# Substitutions in a nanobody directed at an EthD family reductase

The target is an EthD family reductase from *Actinomadura*. The site addressed by the nanobody combines helices, β-strands and a long loop, and mixes nonpolar with charged side chains.

Target sequence: MPKRTILHVESGPAGPDVADEYNRWYDEVHIPEMLAIEGVVAARRYAPLDGDTYVAHYEIEGDPKDVMKRLQDAARDGTMHLSDTARKDPPARMLLMELVAERDAASG

Starting nanobody: QLQLVESGGGLVQAGGSMRLSCAASGTFFIFSMGWHRQAPGKQRELVAKIEDDITYYDDSVKGRFTISRDNTKNTVYLQMNSLKVEDTAVYYCAAKAFYSAGVLYWGQGTQVTVSS

Predicted starting complex, target first:
Amino acid sequence: MPKRTILHVESGPAGPDVADEYNRWYDEVHIPEMLAIEGVVAARRYAPLDGDTYVAHYEIEGDPKDVMKRLQDAARDGTMHLSDTARKDPPARMLLMELVAERDAASG
Amino acid sequence: QLQLVESGGGLVQAGGSMRLSCAASGTFFIFSMGWHRQAPGKQRELVAKIEDDITYYDDSVKGRFTISRDNTKNTVYLQMNSLKVEDTAVYYCAAKAFYSAGVLYWGQGTQVTVSS
């Protein structure tokens, strides 16, 4: 089975009064633009049950360093449209992670 | 939290050399690191930065200062040669992270004093 690499991104709205706009931008603009990057092949986004931090998981194929460079280039040259409604302090936390174990609940 | 920690400042004679270091900590993708300085009574100004292996220098330091980066440590260095009294300032490390949309994150600064 090919390795599964995830880019884990923690972010949130700059404040509660822009939360709806932040979520619309994320779902309607940002995720499509992320999926357009070569090597980003799936996206799942999770709303917090408590607090204001959302998590996006992007499945990555290929060399993660190459994918991250493509993301940085897209943000720099304006092909990726980042929103002022996203919180910038602290900046979004980003982690590259590999799947090291997977189990389903036992059938019963 | 993104933390930028400077080291290497101090007192040096004019004509001398000094090397500053700045390490970024945390799990952030840092695409730009650089140095700014602020002399007494002046505005903070860009000295040098490095983005994707491309370096930029203020004209006042070209040929004397060299910026370099160790991407494996998220650490930037400023080698300062042929120092002048006019280089006296607080030197601040600055970084841009992915998703920061051009927002700079700052260290606490380190004093560089060049004596005549």

Every structure and every effect on binding described here is computed rather than measured. Numbering runs sequentially along each chain and follows no antibody scheme. Each mutant is made from and compared with the reference, meaning the best design so far.

In the starting model, CDR1 lies along the target strand containing Arg93 and Met94. CDR2 faces the target's helical Lys69 and Arg76, while CDR3 reaches between the helices, strands and loop.

## Tyr99 to Ala

With the starting design as the baseline, Tyr99 to Ala lowers predicted affinity. This CDR3 tyrosine rests among target Val9, His30, Leu82, Ala92 and Met94 and hydrogen-bonds to His30. A methyl group can neither fill that space nor form the bond, which probably explains why the mutant has no reliable modelled placement.

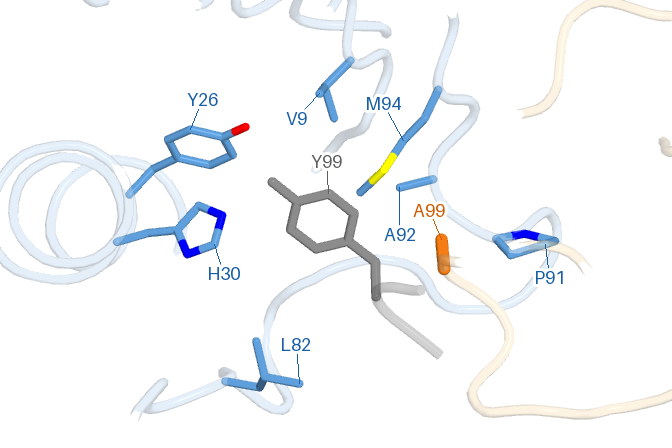
Tyr99 to Ala, with the old side chain in gray, the new one in orange, and target residues including Val9, His30 and Leu82 in blue. The close-ups each come from a single predicted structure, whose polar contacts are dashed; the description keeps to bonds found in a majority of the models.

## Thr27 to Gln, Phe31 to Ser and Glu51 to Trp

For these substitutions together, the predicted direction of binding is downward. In the reference, Thr27 hydrogen-bonds to target Arg93 and the Met94 backbone, Phe31 lies against target Gln72, and Glu51 grazes target Arg76. The mutant's position is uncertain, and no single change can be blamed.

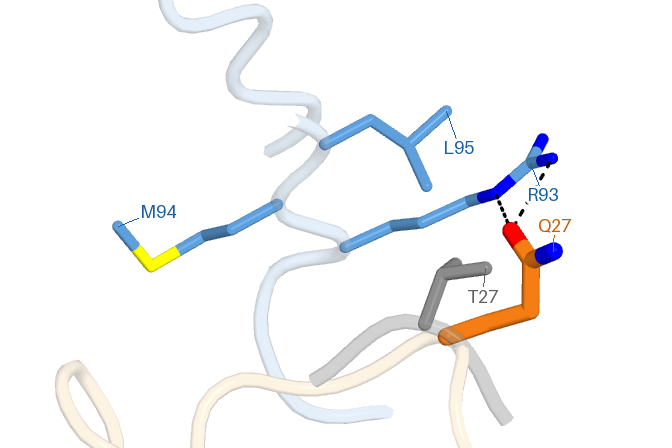
Thr27 to Gln beside target Arg93, Met94 and Leu95.

## Phe31 to Thr and Ala101 to Tyr

With this pair, the binder is expected to bind about as tightly as before. Thr31 retains contact with target Gln72, and Tyr101 spreads across target Leu82, Ser83, Ala86 and Lys88, a loop that alanine scarcely reaches. Binder Asp52, however, loses its salt bridge to target Lys69. Gains and losses may cancel, and the pair is not kept.

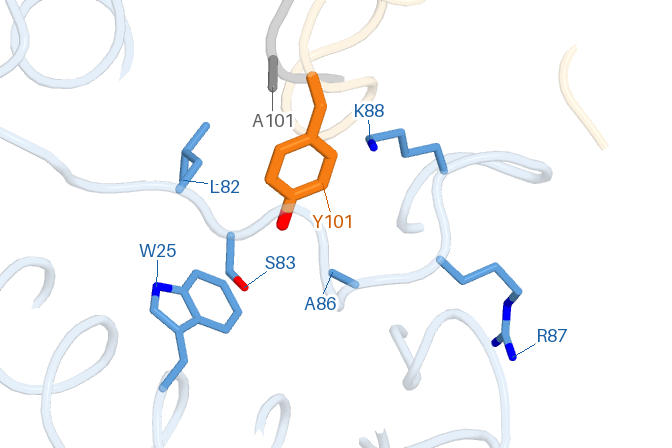
Ala101 to Tyr near target Leu82, Ser83, Ala86 and Lys88.

## Ala97 to Leu

As a variant of the reference, Ala97 to Leu is a stronger predicted binder. The longer CDR3 side chain turns a marginal contact with target Pro91 into close nonpolar packing, a plausible source of the gain. Elsewhere, binder Phe31 and Glu51 settle against target Ala75 and Arg76, respectively, while binder Thr27 loses its strand hydrogen bonds and Phe28 leaves target Pro91. Leu97 is carried forward.

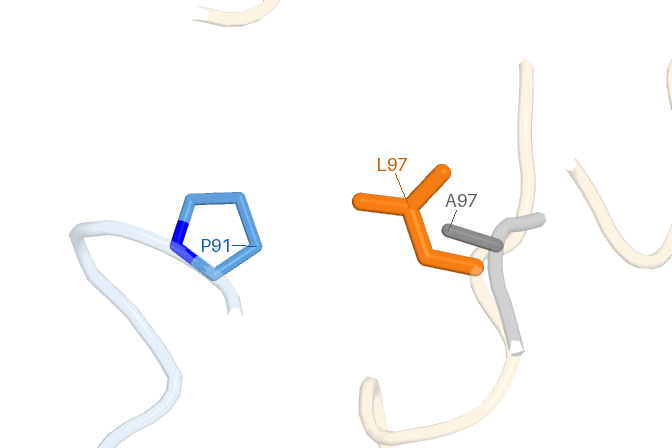
Ala97 to Leu beside target Pro91.

## Thr27 to Arg, Glu51 to Tyr and Val103 to Thr

Relative to the new reference, these substitutions lower computed affinity. Arg27 touches target Leu95 but brings a positive charge close to target Arg93. Tyr51 hydrogen-bonds to target Asp73 and stays against Arg76, but forfeits glutamate's salt bridge to that arginine. These electrostatic costs may outweigh the new contact between Thr103 and target Lys88.

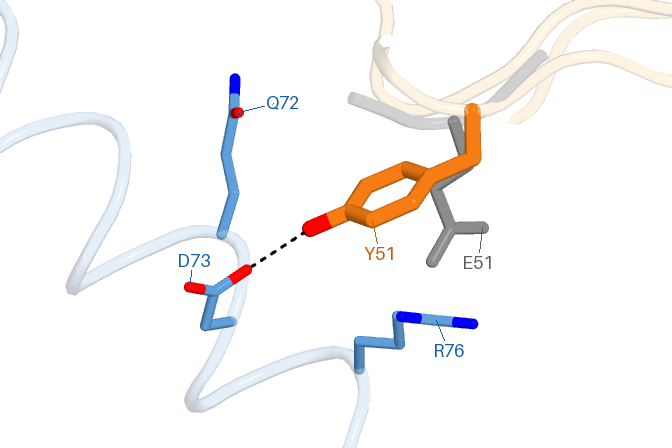
Glu51 to Tyr near target Gln72, Asp73 and Arg76.

## Phe29 to Leu, Glu51 to Asp and Ile54 to Asp

Predicted binding moves downward with this combination. In the reference, Phe29 sits against target Met68 and Met94, while Glu51 and Ile54 both engage target Arg76. Reduced nonpolar packing could be responsible, but the mutant cannot be placed reliably enough to tell which contacts survive.

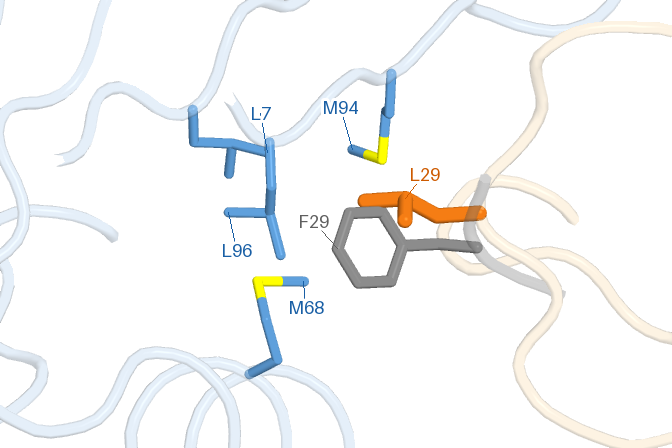
Phe29 to Leu near target Met68, Met94 and Leu96.

## Tyr99 to Lys

With Tyr99 to Lys, the binder is expected to bind far less tightly. No dependable arrangement of the complex emerges. Lysine removes the ring that lies against target His30 and would bring a charge into the largely nonpolar surroundings of Val9, Leu82 and Met94, where shedding its water is likely to be costly.

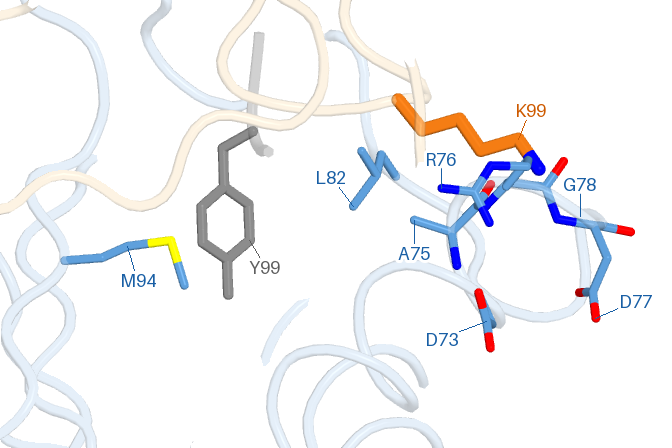
Tyr99 to Lys, laid onto the earlier design's pose, with target residues including Arg76, Leu82 and Met94.

## Phe98 to Lys

The Phe98 to Lys mutant is a far weaker predicted binder than the reference. This CDR3 phenylalanine occupies a hydrophobic patch formed by target Leu71, Ala75, Met80 and Met94. None of these can compensate a buried charge, which may be why the mutant lacks a well-defined binding mode.

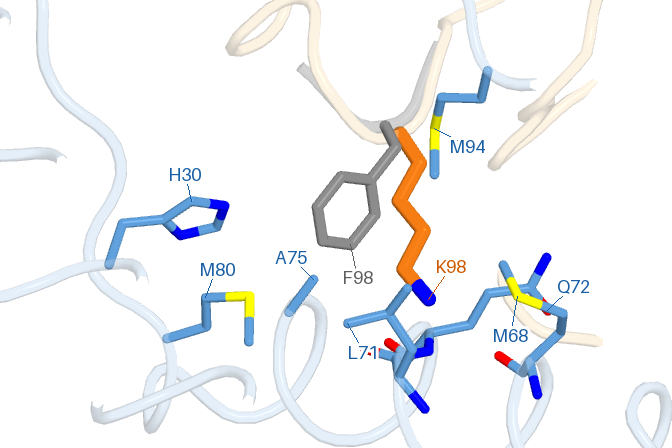
Phe98 to Lys, laid onto the earlier design's pose, near target Leu71, Ala75, Met80 and Met94.

## Glu51 to Asp

Glu51 to Asp keeps predicted affinity near baseline. The shorter acid gives up packing against target Arg76 but preserves the salt bridge, suggesting that charge matters more than length here. The result also points toward Leu29, Asp54 or a combined effect as the cause of the earlier loss involving Asp51. The reference retains Glu51.

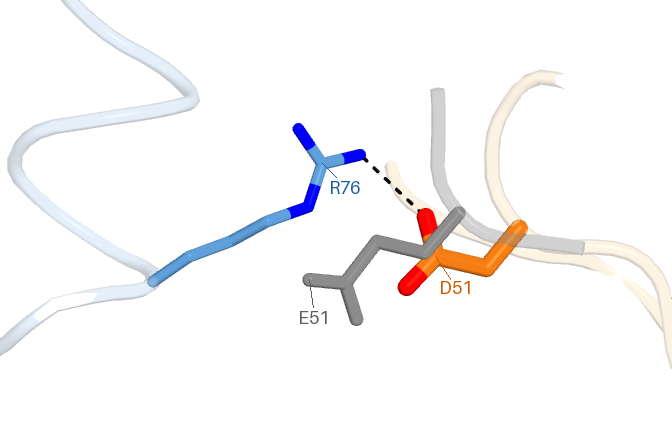
Glu51 to Asp beside target Arg76.

## Thr27 to Arg and Glu51 to Tyr

The computed effect of this pair on binding is downward. Reference Thr27 only brushes target Met94, whereas Glu51 pairs with target Arg76. The mutant's geometry is unresolved, so an electrostatic explanation remains an inference. The pair is nevertheless unfavorable both with and without Val103 to Thr.

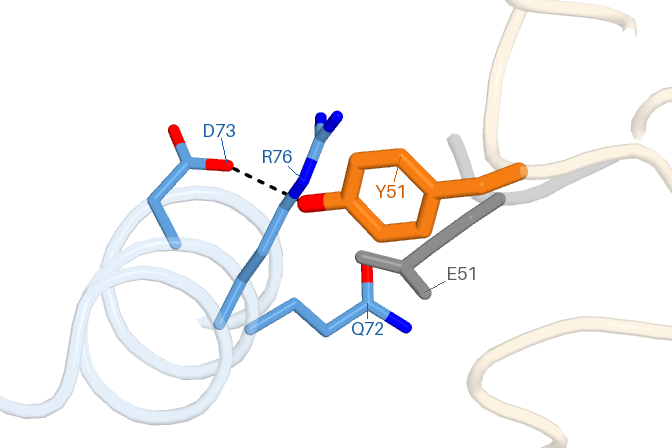
Glu51 to Tyr with target Gln72, Asp73 and Arg76.

## Phe31 to Ile, Ala101 to Leu and Val103 to Thr

With these substitutions, the binder is expected to bind more tightly. Leu101 lies against target Leu82, Ser83 and Asp84, and Thr103 meets target Lys88, where their predecessors make little lasting contact. Ile31 keeps target Gln72 but releases Ala75 and Arg76, and binder Glu51 no longer nestles against Arg76.

Binder Thr27 also recovers its strand hydrogen bonds, and Phe28 returns to target Pro91. Engaging loop and strand together may explain the gain, although no substitution is isolated. All three enter the reference.

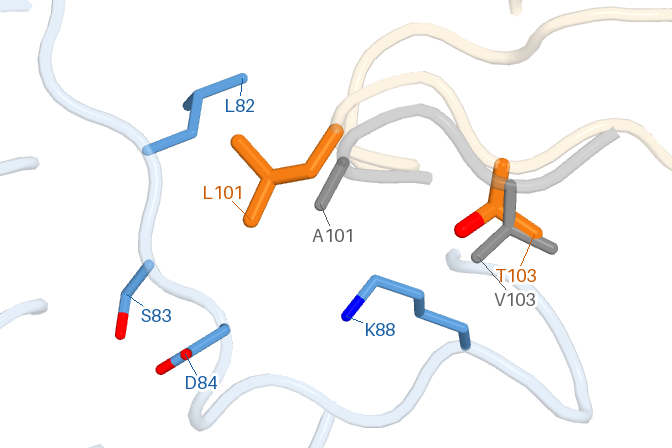
Ala101 to Leu and Val103 to Thr along target Leu82, Ser83, Asp84 and Lys88.

## Phe29 to Ile

As a variant of this reference, Phe29 to Ile is a far weaker predicted binder. Isoleucine keeps target Met94 but loses Met68, and the nanobody shifts. Binder Thr27 loses its hydrogen bonds and Phe28 leaves target Pro91. New contacts, including a backbone hydrogen bond between binder Ile30 and target Gln72, evidently do not compensate. The long, flat ring may hold CDR1 in register in a way that a β-branched side chain cannot.

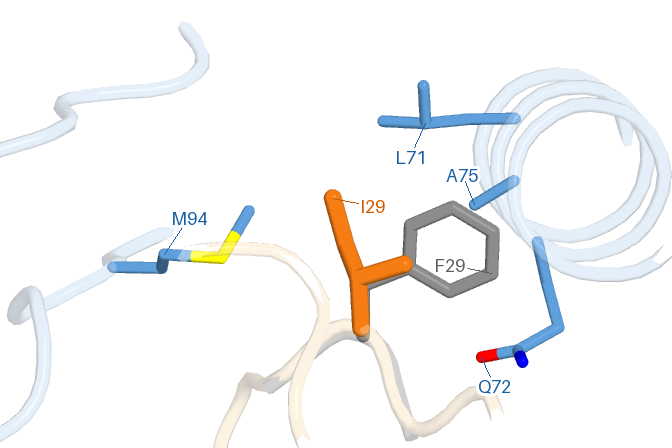
Phe29 to Ile, with the old binder laid onto the new pose, near target Leu71, Gln72, Ala75 and Met94.

## Thr27 to Ser and Ser32 to Glu

Against the reference, this pair raises predicted affinity. Ser27 preserves the backbone pairing with target Met94 and the contact with Leu95, but drops the hydrogen bond to Arg93. Position 32 makes no persistent target contact before or after. The contacts do not explain the improvement. Both substitutions are carried forward.

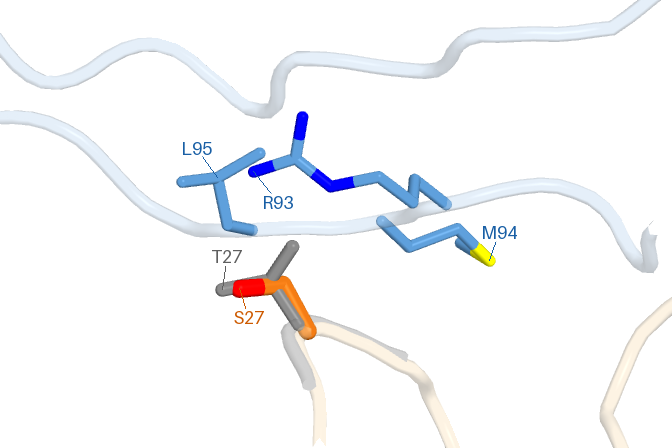
Thr27 to Ser beside target Arg93, Met94 and Leu95.

## Phe98 to Val

Predicted binding falls steeply with Phe98 to Val. Valine reaches target Met94 but not Leu71, Ala75 or Met80, and new contacts from binder Phe29 to target Leu71 and Gln72 do not rescue it. Taken with the lysine mutant, this suggests that the patch needs bulk as well as hydrophobicity.

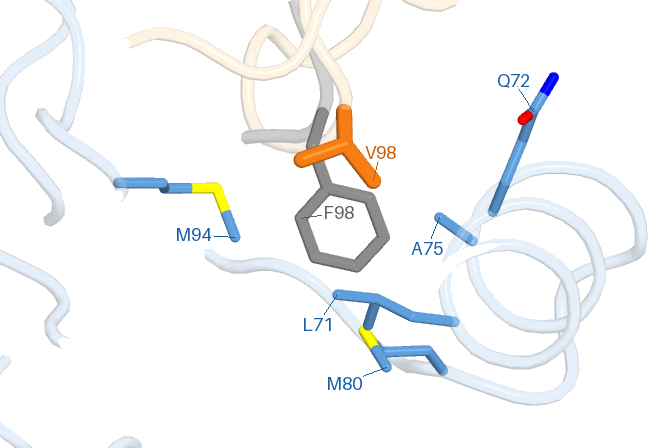
Phe98 to Val near target Leu71, Ala75, Met80 and Met94.

## Ser27 to Thr, Phe28 to Tyr and Asp52 to Gly

With these substitutions, the binder is expected to bind less tightly. Thr27 regains the bond to target Arg93, and Tyr28 keeps phenylalanine's contacts with target Pro91, Ala92 and Arg93. Gly52 abandons the salt bridges to target Lys69 and Arg76, while binder Glu51 loses a hydrogen bond to target Gln72. The CDR2 losses are a plausible cause, but the other substitutions may contribute.

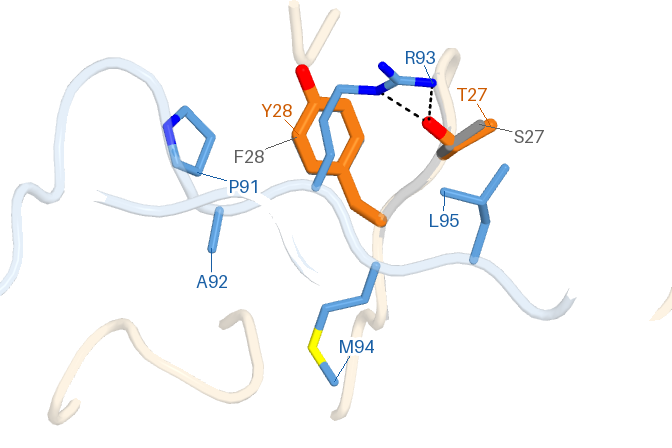
Phe28 to Tyr and Ser27 to Thr along target Pro91 through Leu95.

## Ser27 to Thr, Ile31 to Phe and Leu101 to Ala

This mutant, which restores three starting residues, is a far weaker predicted binder. Ala101 lets go of target Leu82, Ser83 and Asp84. Thr27 bonds to target Arg93 but lacks the backbone pairing with Met94, while Phe31 adds a backbone hydrogen bond with target Gln72. The result is consistent with loop coverage and strand pairing both mattering, without separating them.

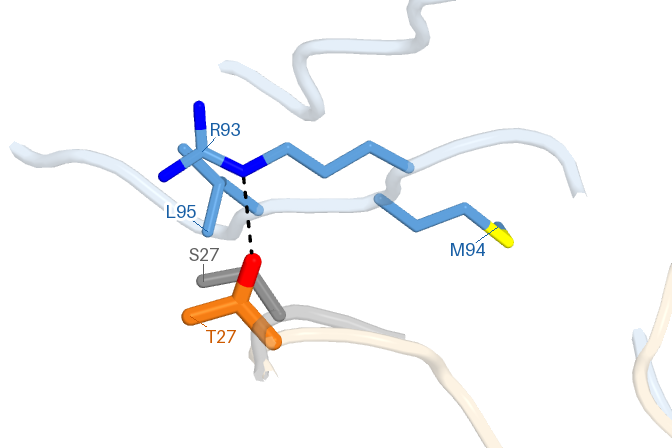
Ser27 to Thr beside target Arg93, Met94 and Leu95.

## Tyr99 to Leu

Compared with the reference, Tyr99 to Leu lowers computed affinity. Leucine still touches target His30 and Ala92 but loses Val9, Leu82, Met94 and the His30 hydrogen bond. Binder Phe29 and Phe98 gain contacts, whereas Glu51 loses its bond to target Gln72 and Asp52 its bridge to target Arg76. Hydrophobicity alone appears insufficient, though no mutant separates the ring's contribution from the hydroxyl's.

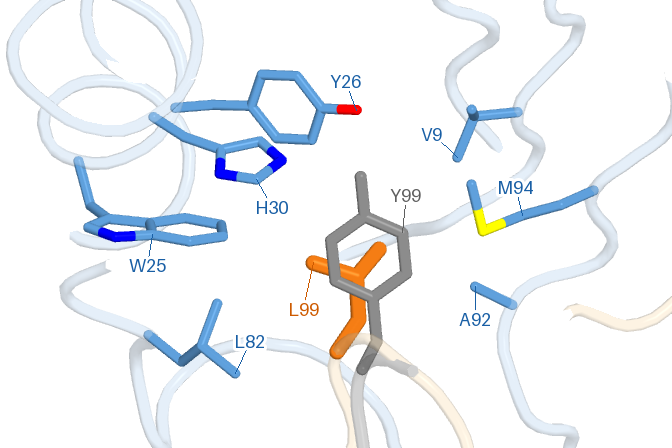
Tyr99 to Leu near target Val9, His30, Leu82, Ala92 and Met94.

## The resulting design and the target's preferences

The best design carries Thr27 to Ser, Phe31 to Ile, Ser32 to Glu, Ala97 to Leu, Ala101 to Leu and Val103 to Thr. Its predicted binding is far better than that of the start, and its interface is modelled with moderate confidence.

Final nanobody: QLQLVESGGGLVQAGGSMRLSCAASGSFFIIEMGWHRQAPGKQRELVAKIEDDITYYDDSVKGRFTISRDNTKNTVYLQMNSLKVEDTAVYYCAAKLFYSLGTLYWGQGTQVTVSS

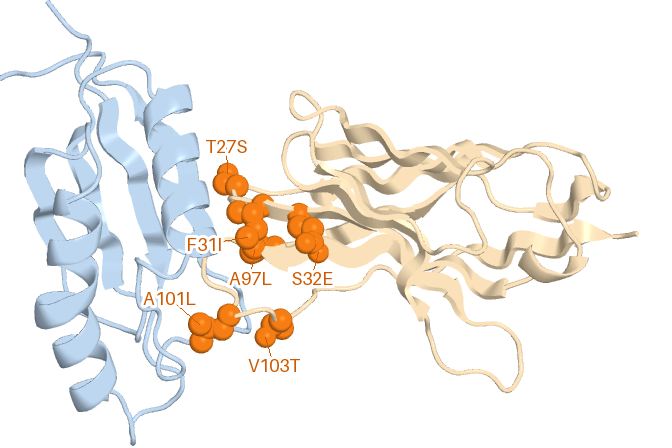
The final complex, with the target in pale blue, the binder in pale orange and side chains that differ from the start as orange spheres.

The predictions favor an aromatic core of binder Phe29, Phe98 and Tyr99 gathered around target Met94, with Tyr99 also bonding to target His30. Beside this core, they favor leucine at binder position 97 against target Pro91. Leu101 and Thr103 on the target loop are supported only as a group with Ile31. Likewise, Ser27, which preserves backbone pairing with the target strand, is supported only together with Glu32.

In CDR2, the predictions are consistent with a preference for acids facing target Lys69 and Arg76: Asp at position 52, and either Glu or Asp at 51. They disfavor combinations that remove these charges or place arginine beside target Arg93. Most clearly, they disfavor smaller aliphatic side chains at binder positions 29, 98 and 99, and lysine at 98 or 99.